Reshaping a nanobody against ribosomal protein bS6

The target is the bacterial small ribosomal subunit protein bS6: MPAHFTGVSVERSAMRKYELVVLLHPDLEIDVDTPITKIESIITNAGGTVTKKDNWGKRKLAYKIRKQDFAVYVCFDLMVEPAKVAKIENDILLTEEIMRHIIVATTATEPVAEDKKDEKKTDKKEVKEEVEEKEGK

The starting binder is a nanobody: QVQLQESGGGLVQSGGSLRLSCAASRNIISRLSVGWYRQAPGNQRELVASILRSGSIKYVDSVKGRFTISRDIAENTVYLQMNSLNPEDTAVYYCKGVEIGPRGFDSYWGKGTQVTVSS

Numbering is sequential along each chain, with no antibody scheme. The site is an acidic, mostly helical stretch from His25 to Lys38, plus a patch from Leu94 to Glu97. Target Asp27, Glu29, Asp31 and Asp33 offer negative charges, with hydrophobic Leu28 and Ile30 between them.

None of these binders has been made or tested, so all structures and binding outcomes are computed. Each mutant is built from, and compared with, the best design so far.

1. Against the target, K58R/K96W/S107W makes for a far worse predicted binder. Originally, binder Lys96 and Ser107 hold target Asp27 by a salt bridge and a hydrogen bond, while Lys58 pairs with target Asp33. The mutant has no reliable pose, perhaps because the tryptophans remove a charge and crowd Asp27.

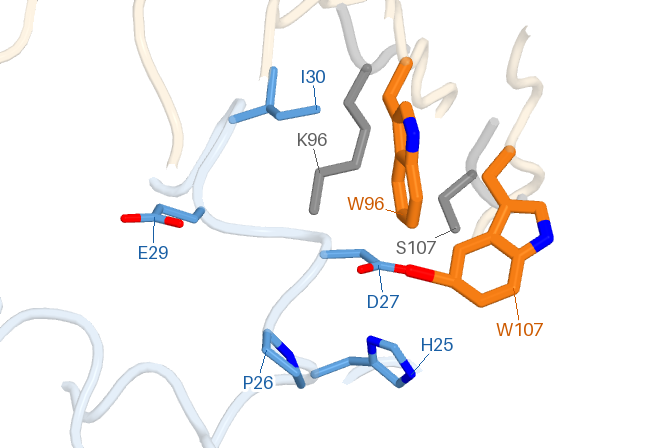
K96W/S107W near target Asp27 and Ile30, with old side chains gray, new ones orange and target residues blue. Each close-up shows one of several predicted models, with close polar atoms joined by dashes; a bond that most other predictions lack is treated as absent in the text.

2. The S50W/G101S mutant's predicted affinity sinks far below that of the starting design. Binder Trp50 reaches target Ile30 and Asp31, but the nanobody sits differently, and position 101 loses its backbone hydrogen bond to target Lys38.

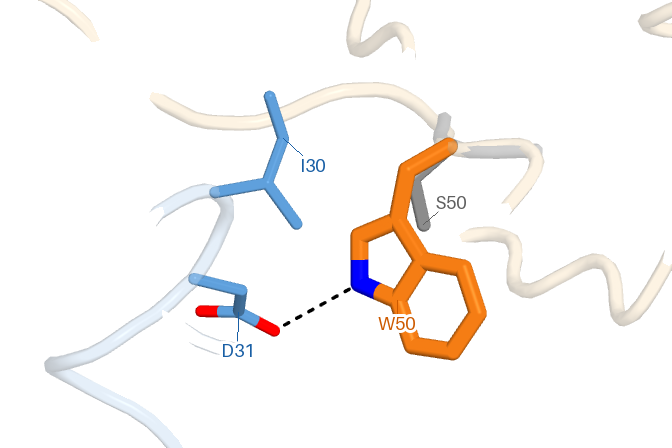
S50W near target Ile30 and Asp31, with the old binder laid onto the new pose.

3. The complex bearing S33F/R53F/R103Y is expected to be much looser. Its geometry is uncertain, but phenylalanine cannot supply the hydroxyl that binder Ser33 offers target Asp31. Both arginines make little contact, though their charge may suit this acidic site.

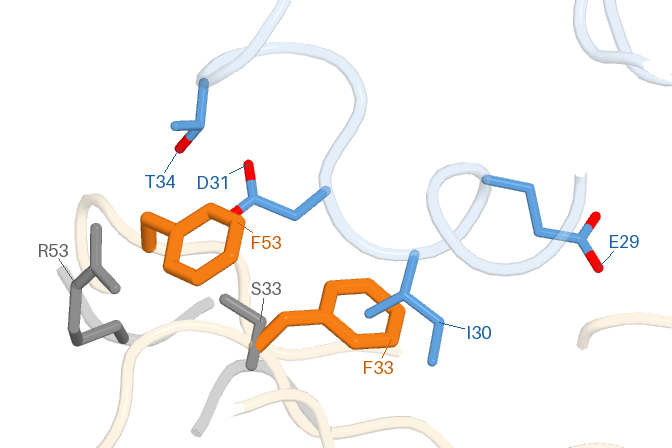
S33F/R53F overlaid on the earlier pose, near target Asp31 and Thr34.

4. Here L52Q/R53Y raises predicted binding, and both substitutions are carried forward. Binder Leu52 only rests against target Asp31, whereas Gln52 also meets target Asp33 and hydrogen-bonds to it. An amide plausibly suits these carboxylates better than a hydrocarbon does, though binder Tyr53, which grazes the target, may contribute.

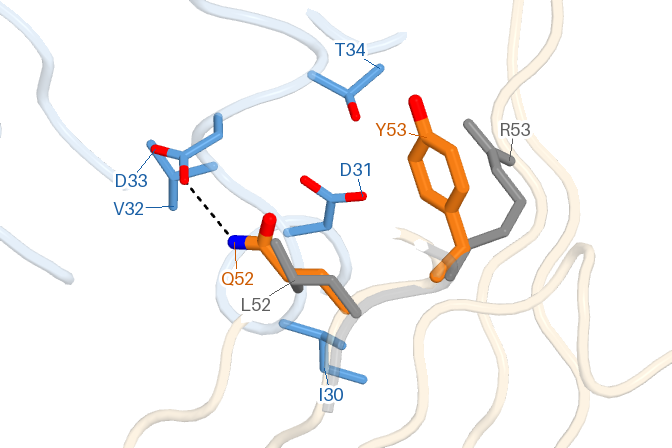
L52Q/R53Y near target Asp31, Asp33 and Thr34.

5. If V34P/G35D/S107N is engineered into this binder, the target is predicted to find it a far looser partner. No dependable pose emerges. Binder positions 34 and 35 skim target Ile30, and proline and aspartate may disturb the fold there, while Asn107 may upset the hydrogen bond to target Asp27.

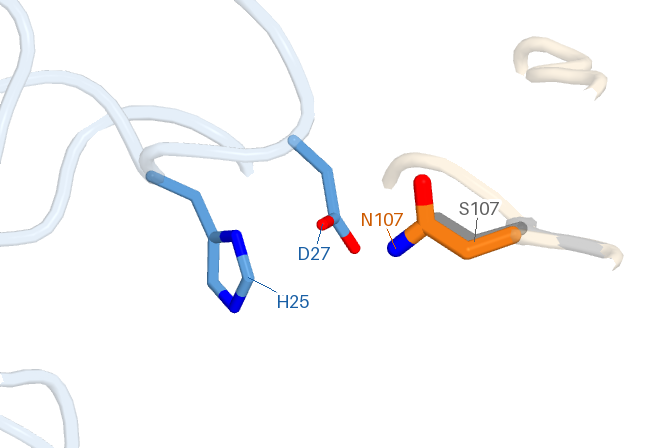
S107N overlaid on the earlier pose, near target His25 and Asp27.

6. V98L/F105D makes for a much worse modelled binder, with no clear placement. Binder Val98 normally touches target Asp27, and Phe105 spreads across target His25, Asp27, Leu28, Glu96 and Glu97. Aspartate would give up that broad contact and put a negative charge among acids.

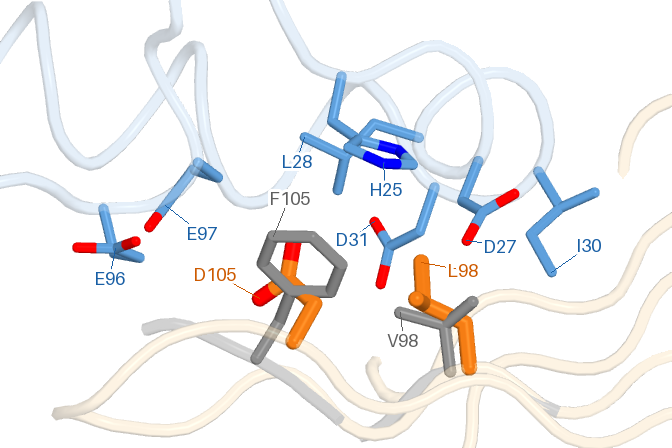
V98L/F105D near target Asp27, Leu28, Glu96 and Glu97.

7. The G35M/S107A mutant's computed affinity falls far below that of the best design so far. The pose is unresolved. Alanine lacks the hydroxyl that binder Ser107 offers target Asp27, and methionine may not fit where binder Gly35 approaches target Ile30.

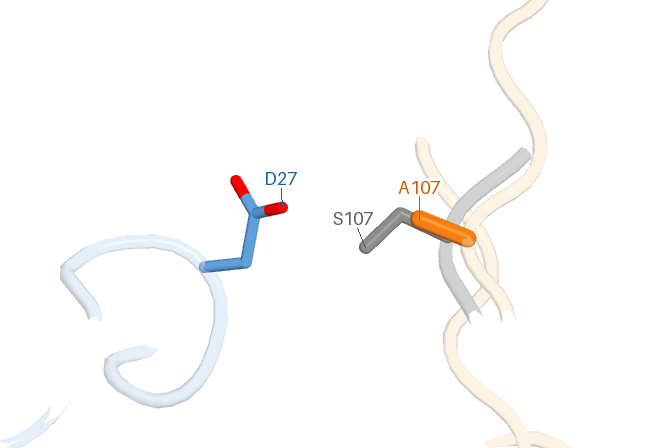
S107A overlaid on the earlier pose, beside target Asp27.

8. The complex bearing S33V/R103F/F105D is predicted to be far looser and cannot be placed reliably. Aspartate again replaces the binder's Phe105 ring. The Ser33 hydroxyl facing target Asp31 also goes, as does the Arg103 charge near target Glu96, so several causes are possible.

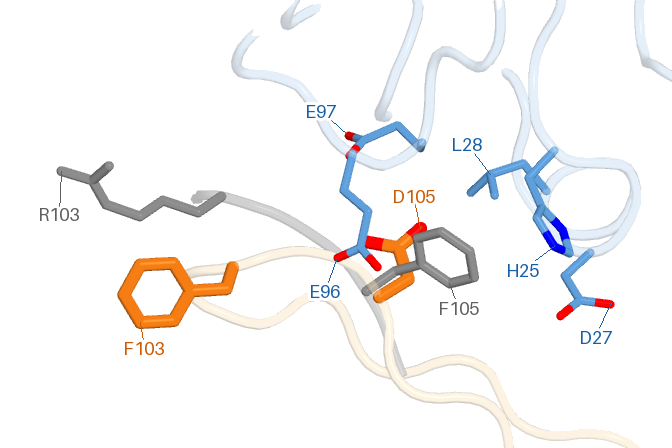
R103F/F105D overlaid on the earlier pose, near target Leu28, Glu96 and Glu97.

9. Here Y53R/S56T raises computed binding, giving a new best design so far. The binder's restored Arg53 brushes target Asp31, and Thr56 just reaches target Asp33. Charge attraction may help, but these faint contacts do not really explain the gain.

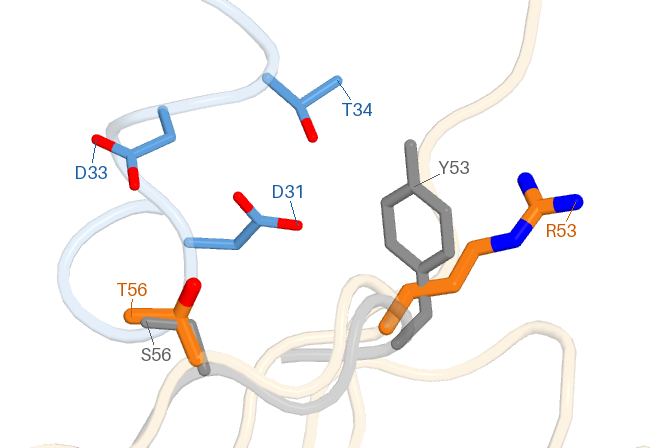
Y53R/S56T near target Asp31, Asp33 and Thr34.

10. With G104N/S107Y built in, the target is expected to find the binder a much looser partner. Binder Asn104 gains contact with target Glu96, and packing around target Ile30 grows. However, Tyr107 lies against target Asp27 without serine's hydrogen bond, a loss that may outweigh those additions.

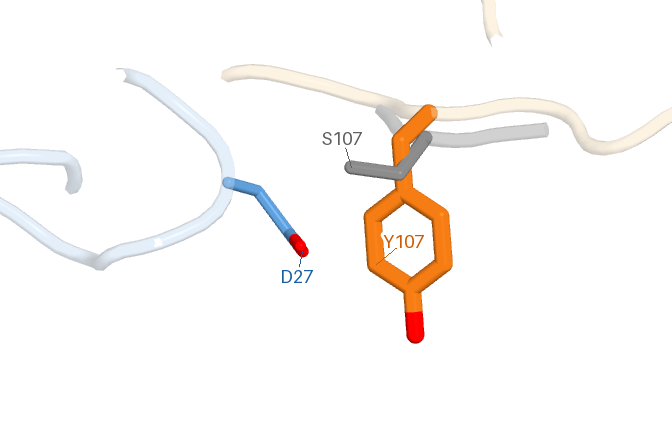
S107Y beside target Asp27.

11. Against the target, S33D/T56Y/P102N makes for a worse predicted binder. Binder Asp33 trades serine's hydrogen bond to target Asp31 for a close approach of like charges. A new salt bridge from binder Arg53 to that aspartate may soften the cost, while Tyr56 and Asn102 hardly engage the target.

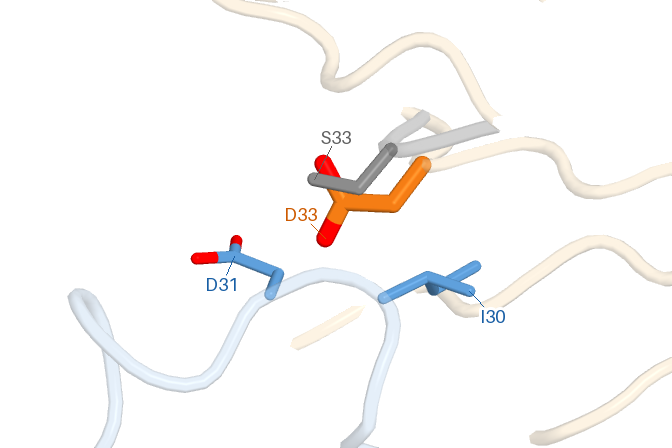
S33D near target Ile30 and Asp31.

12. The S33L/G35S mutant's predicted affinity drops far below that of the best design so far, and no trustworthy pose appears. Leucine's side chain cannot hydrogen-bond to target Asp31, and even serine may crowd binder position 35 near target Ile30.

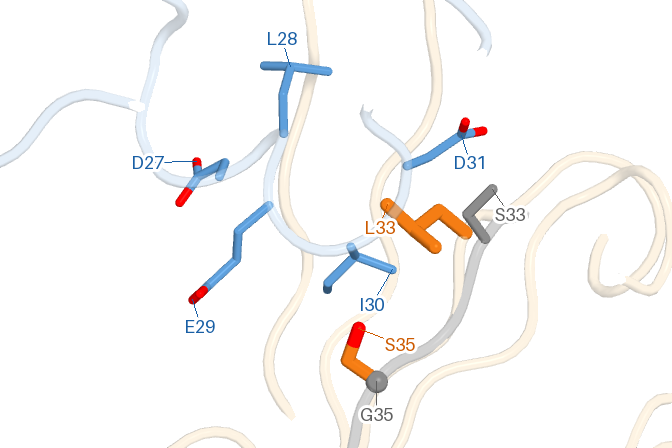
S33L/G35S overlaid on the earlier pose, near target Ile30 and Asp31.

13. The complex bearing V98Q/F105M is modelled as looser. Binder Gln98 touches more of the target than valine does, but Met105 keeps only part of the ring's footprint, losing target Asp27 and Glu96. The backbone hydrogen bond from binder Gly101 to target Lys38 also disappears.

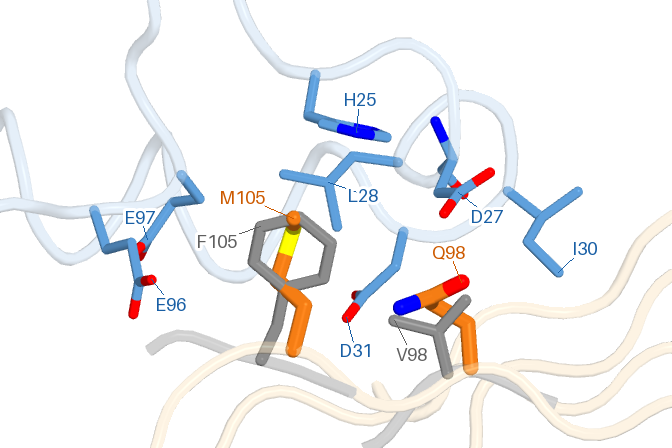
V98Q/F105M near target His25, Asp27, Leu28 and Glu97.

14. Here S33P/K96R/G101D sharply lowers predicted binding. Binder Arg96 keeps the salt bridge to target Asp27 and adds one to Glu29. Yet binder Pro33 and Asp101 lose the hydrogen bonds to target Asp31 and Lys38, and CDR3 packing thins, apparently costing more than the bridge returns.

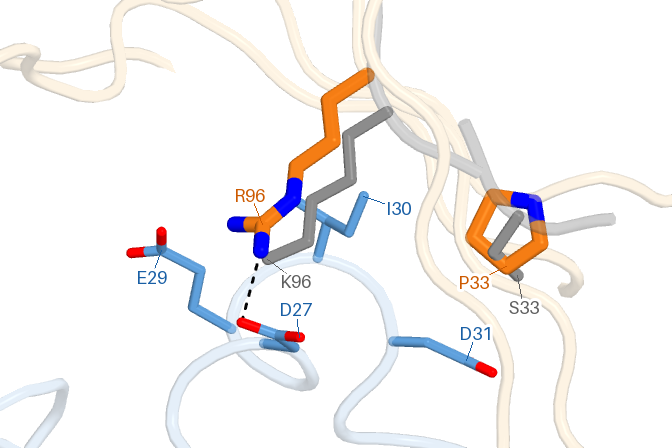
S33P/K96R near target Asp27, Glu29 and Asp31.

15. If G101F/G104S/S107T is engineered in, the target is predicted to find a tighter partner, and all three are kept. Binder Phe101 retains the backbone bond to target Lys38, Thr107 preserves the hydrogen bond to target Asp27, and Ser104 settles against target Glu96. Packing on target Ile30 also grows. Adding contact while keeping polar bonds may be the reason, though no substitution can take sole credit.

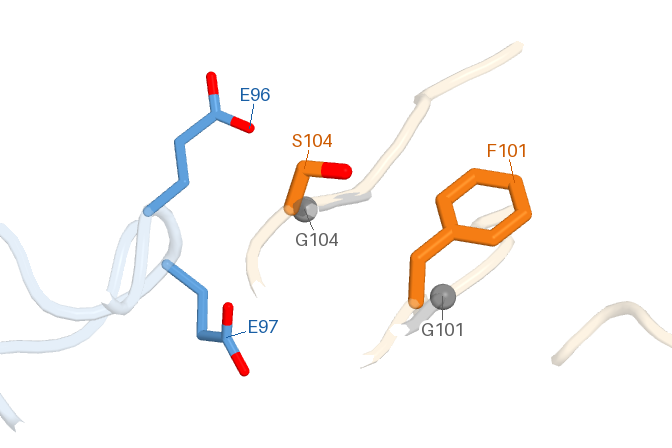
G101F/G104S with target Glu96 and Glu97.

16. K96N/P102W/F105H makes for a far worse computed binder. Binder Asn96 gives up lysine's salt bridge to target Asp27, and Trp102 loses proline's backbone bond to target Lys38. Binder His105 hydrogen-bonds to target Asp27 and Glu96, evidently without making up the difference.

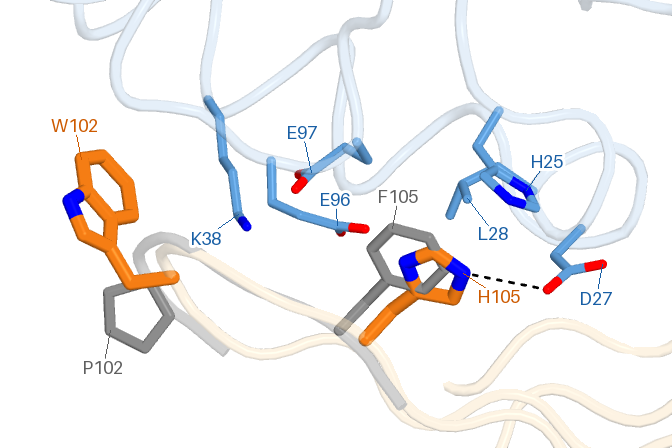
P102W/F105H near target Asp27, Lys38 and Glu96.

17. The Q52F/I100T/F101S mutant's modelled affinity sinks far below that of the best design so far. The nanobody docks differently: its residue 52 leaves target Asp31 and Asp33 for Leu94 and Glu96. Binder Thr100 abandons isoleucine's seat on target Leu28, Asp31 and Thr34, and Ser101 makes no lasting contact.

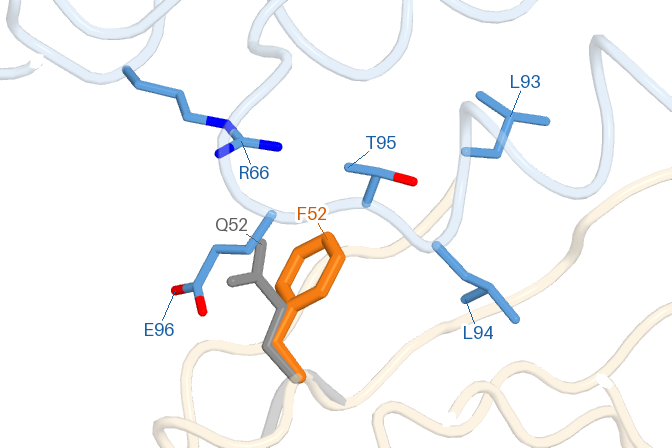
Q52F near target Leu94 and Glu96, with the old binder laid onto the new pose.

18. The complex bearing R103W/F105E is expected to be far looser, with no settled pose. Binder Arg103 normally rests on target Leu94 and bonds backbone to backbone with Glu96. Removing its charge while turning binder Phe105 into an acid probably repels target Glu96 and Glu97.

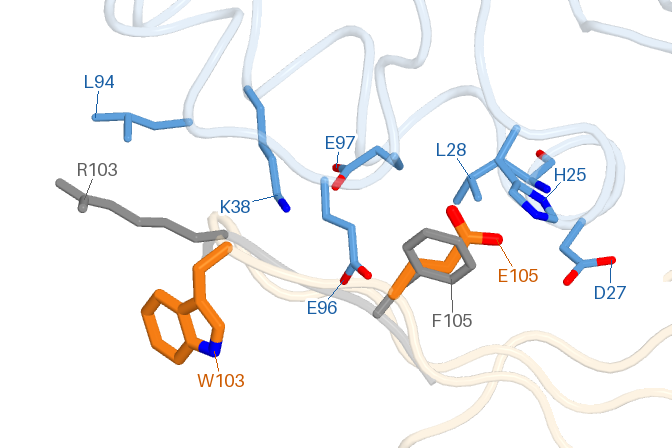
R103W/F105E overlaid on the earlier pose, near target Leu94, Glu96 and Glu97.

The best design overall is mutant 15, which carries L52Q/S56T/G101F/G104S/S107T and is predicted to bind far better than the start: QVQLQESGGGLVQSGGSLRLSCAASRNIISRLSVGWYRQAPGNQRELVASIQRSGTIKYVDSVKGRFTISRDIAENTVYLQMNSLNPEDTAVYYCKGVEIFPRSFDTYWGKGTQVTVSS

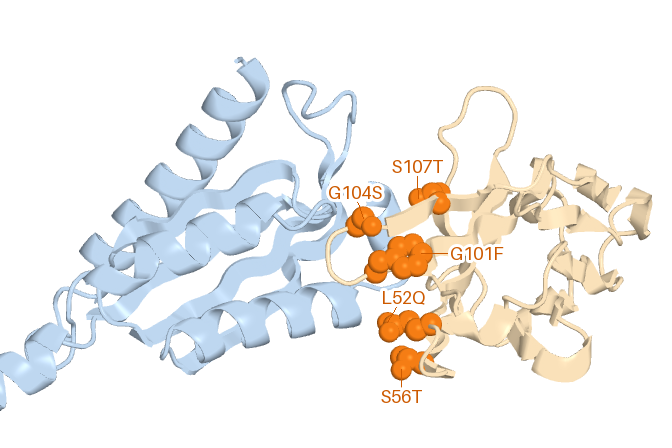
The final complex, with the target pale blue, the binder pale orange and side chains that differ from the start as orange spheres.

The predictions favor a binder that answers the target's acids with compact polar groups and a positive charge. Binder Lys96 and a small hydroxyl side chain at 107 hold target Asp27, Ser33 serves target Asp31, and Gln52 reaches target Asp33. Binder Tyr37 hydrogen-bonds to target Glu29 and joins Leu47 and Val98 around target Ile30. Hydrophobic Ile100 and aromatic Phe105 cover target Leu28, while the CDR3 backbone bonds to target Lys38 and Glu96.

They disfavor new acidic side chains facing this site, bulk at binder positions 35 and 107, and loss of the hydroxyl at 33 or 107 or the phenyl ring at 105. Since every mutant combines substitutions, these preferences are inferences, but extra contact repeatedly fails to pay when existing hydrogen bonds are lost.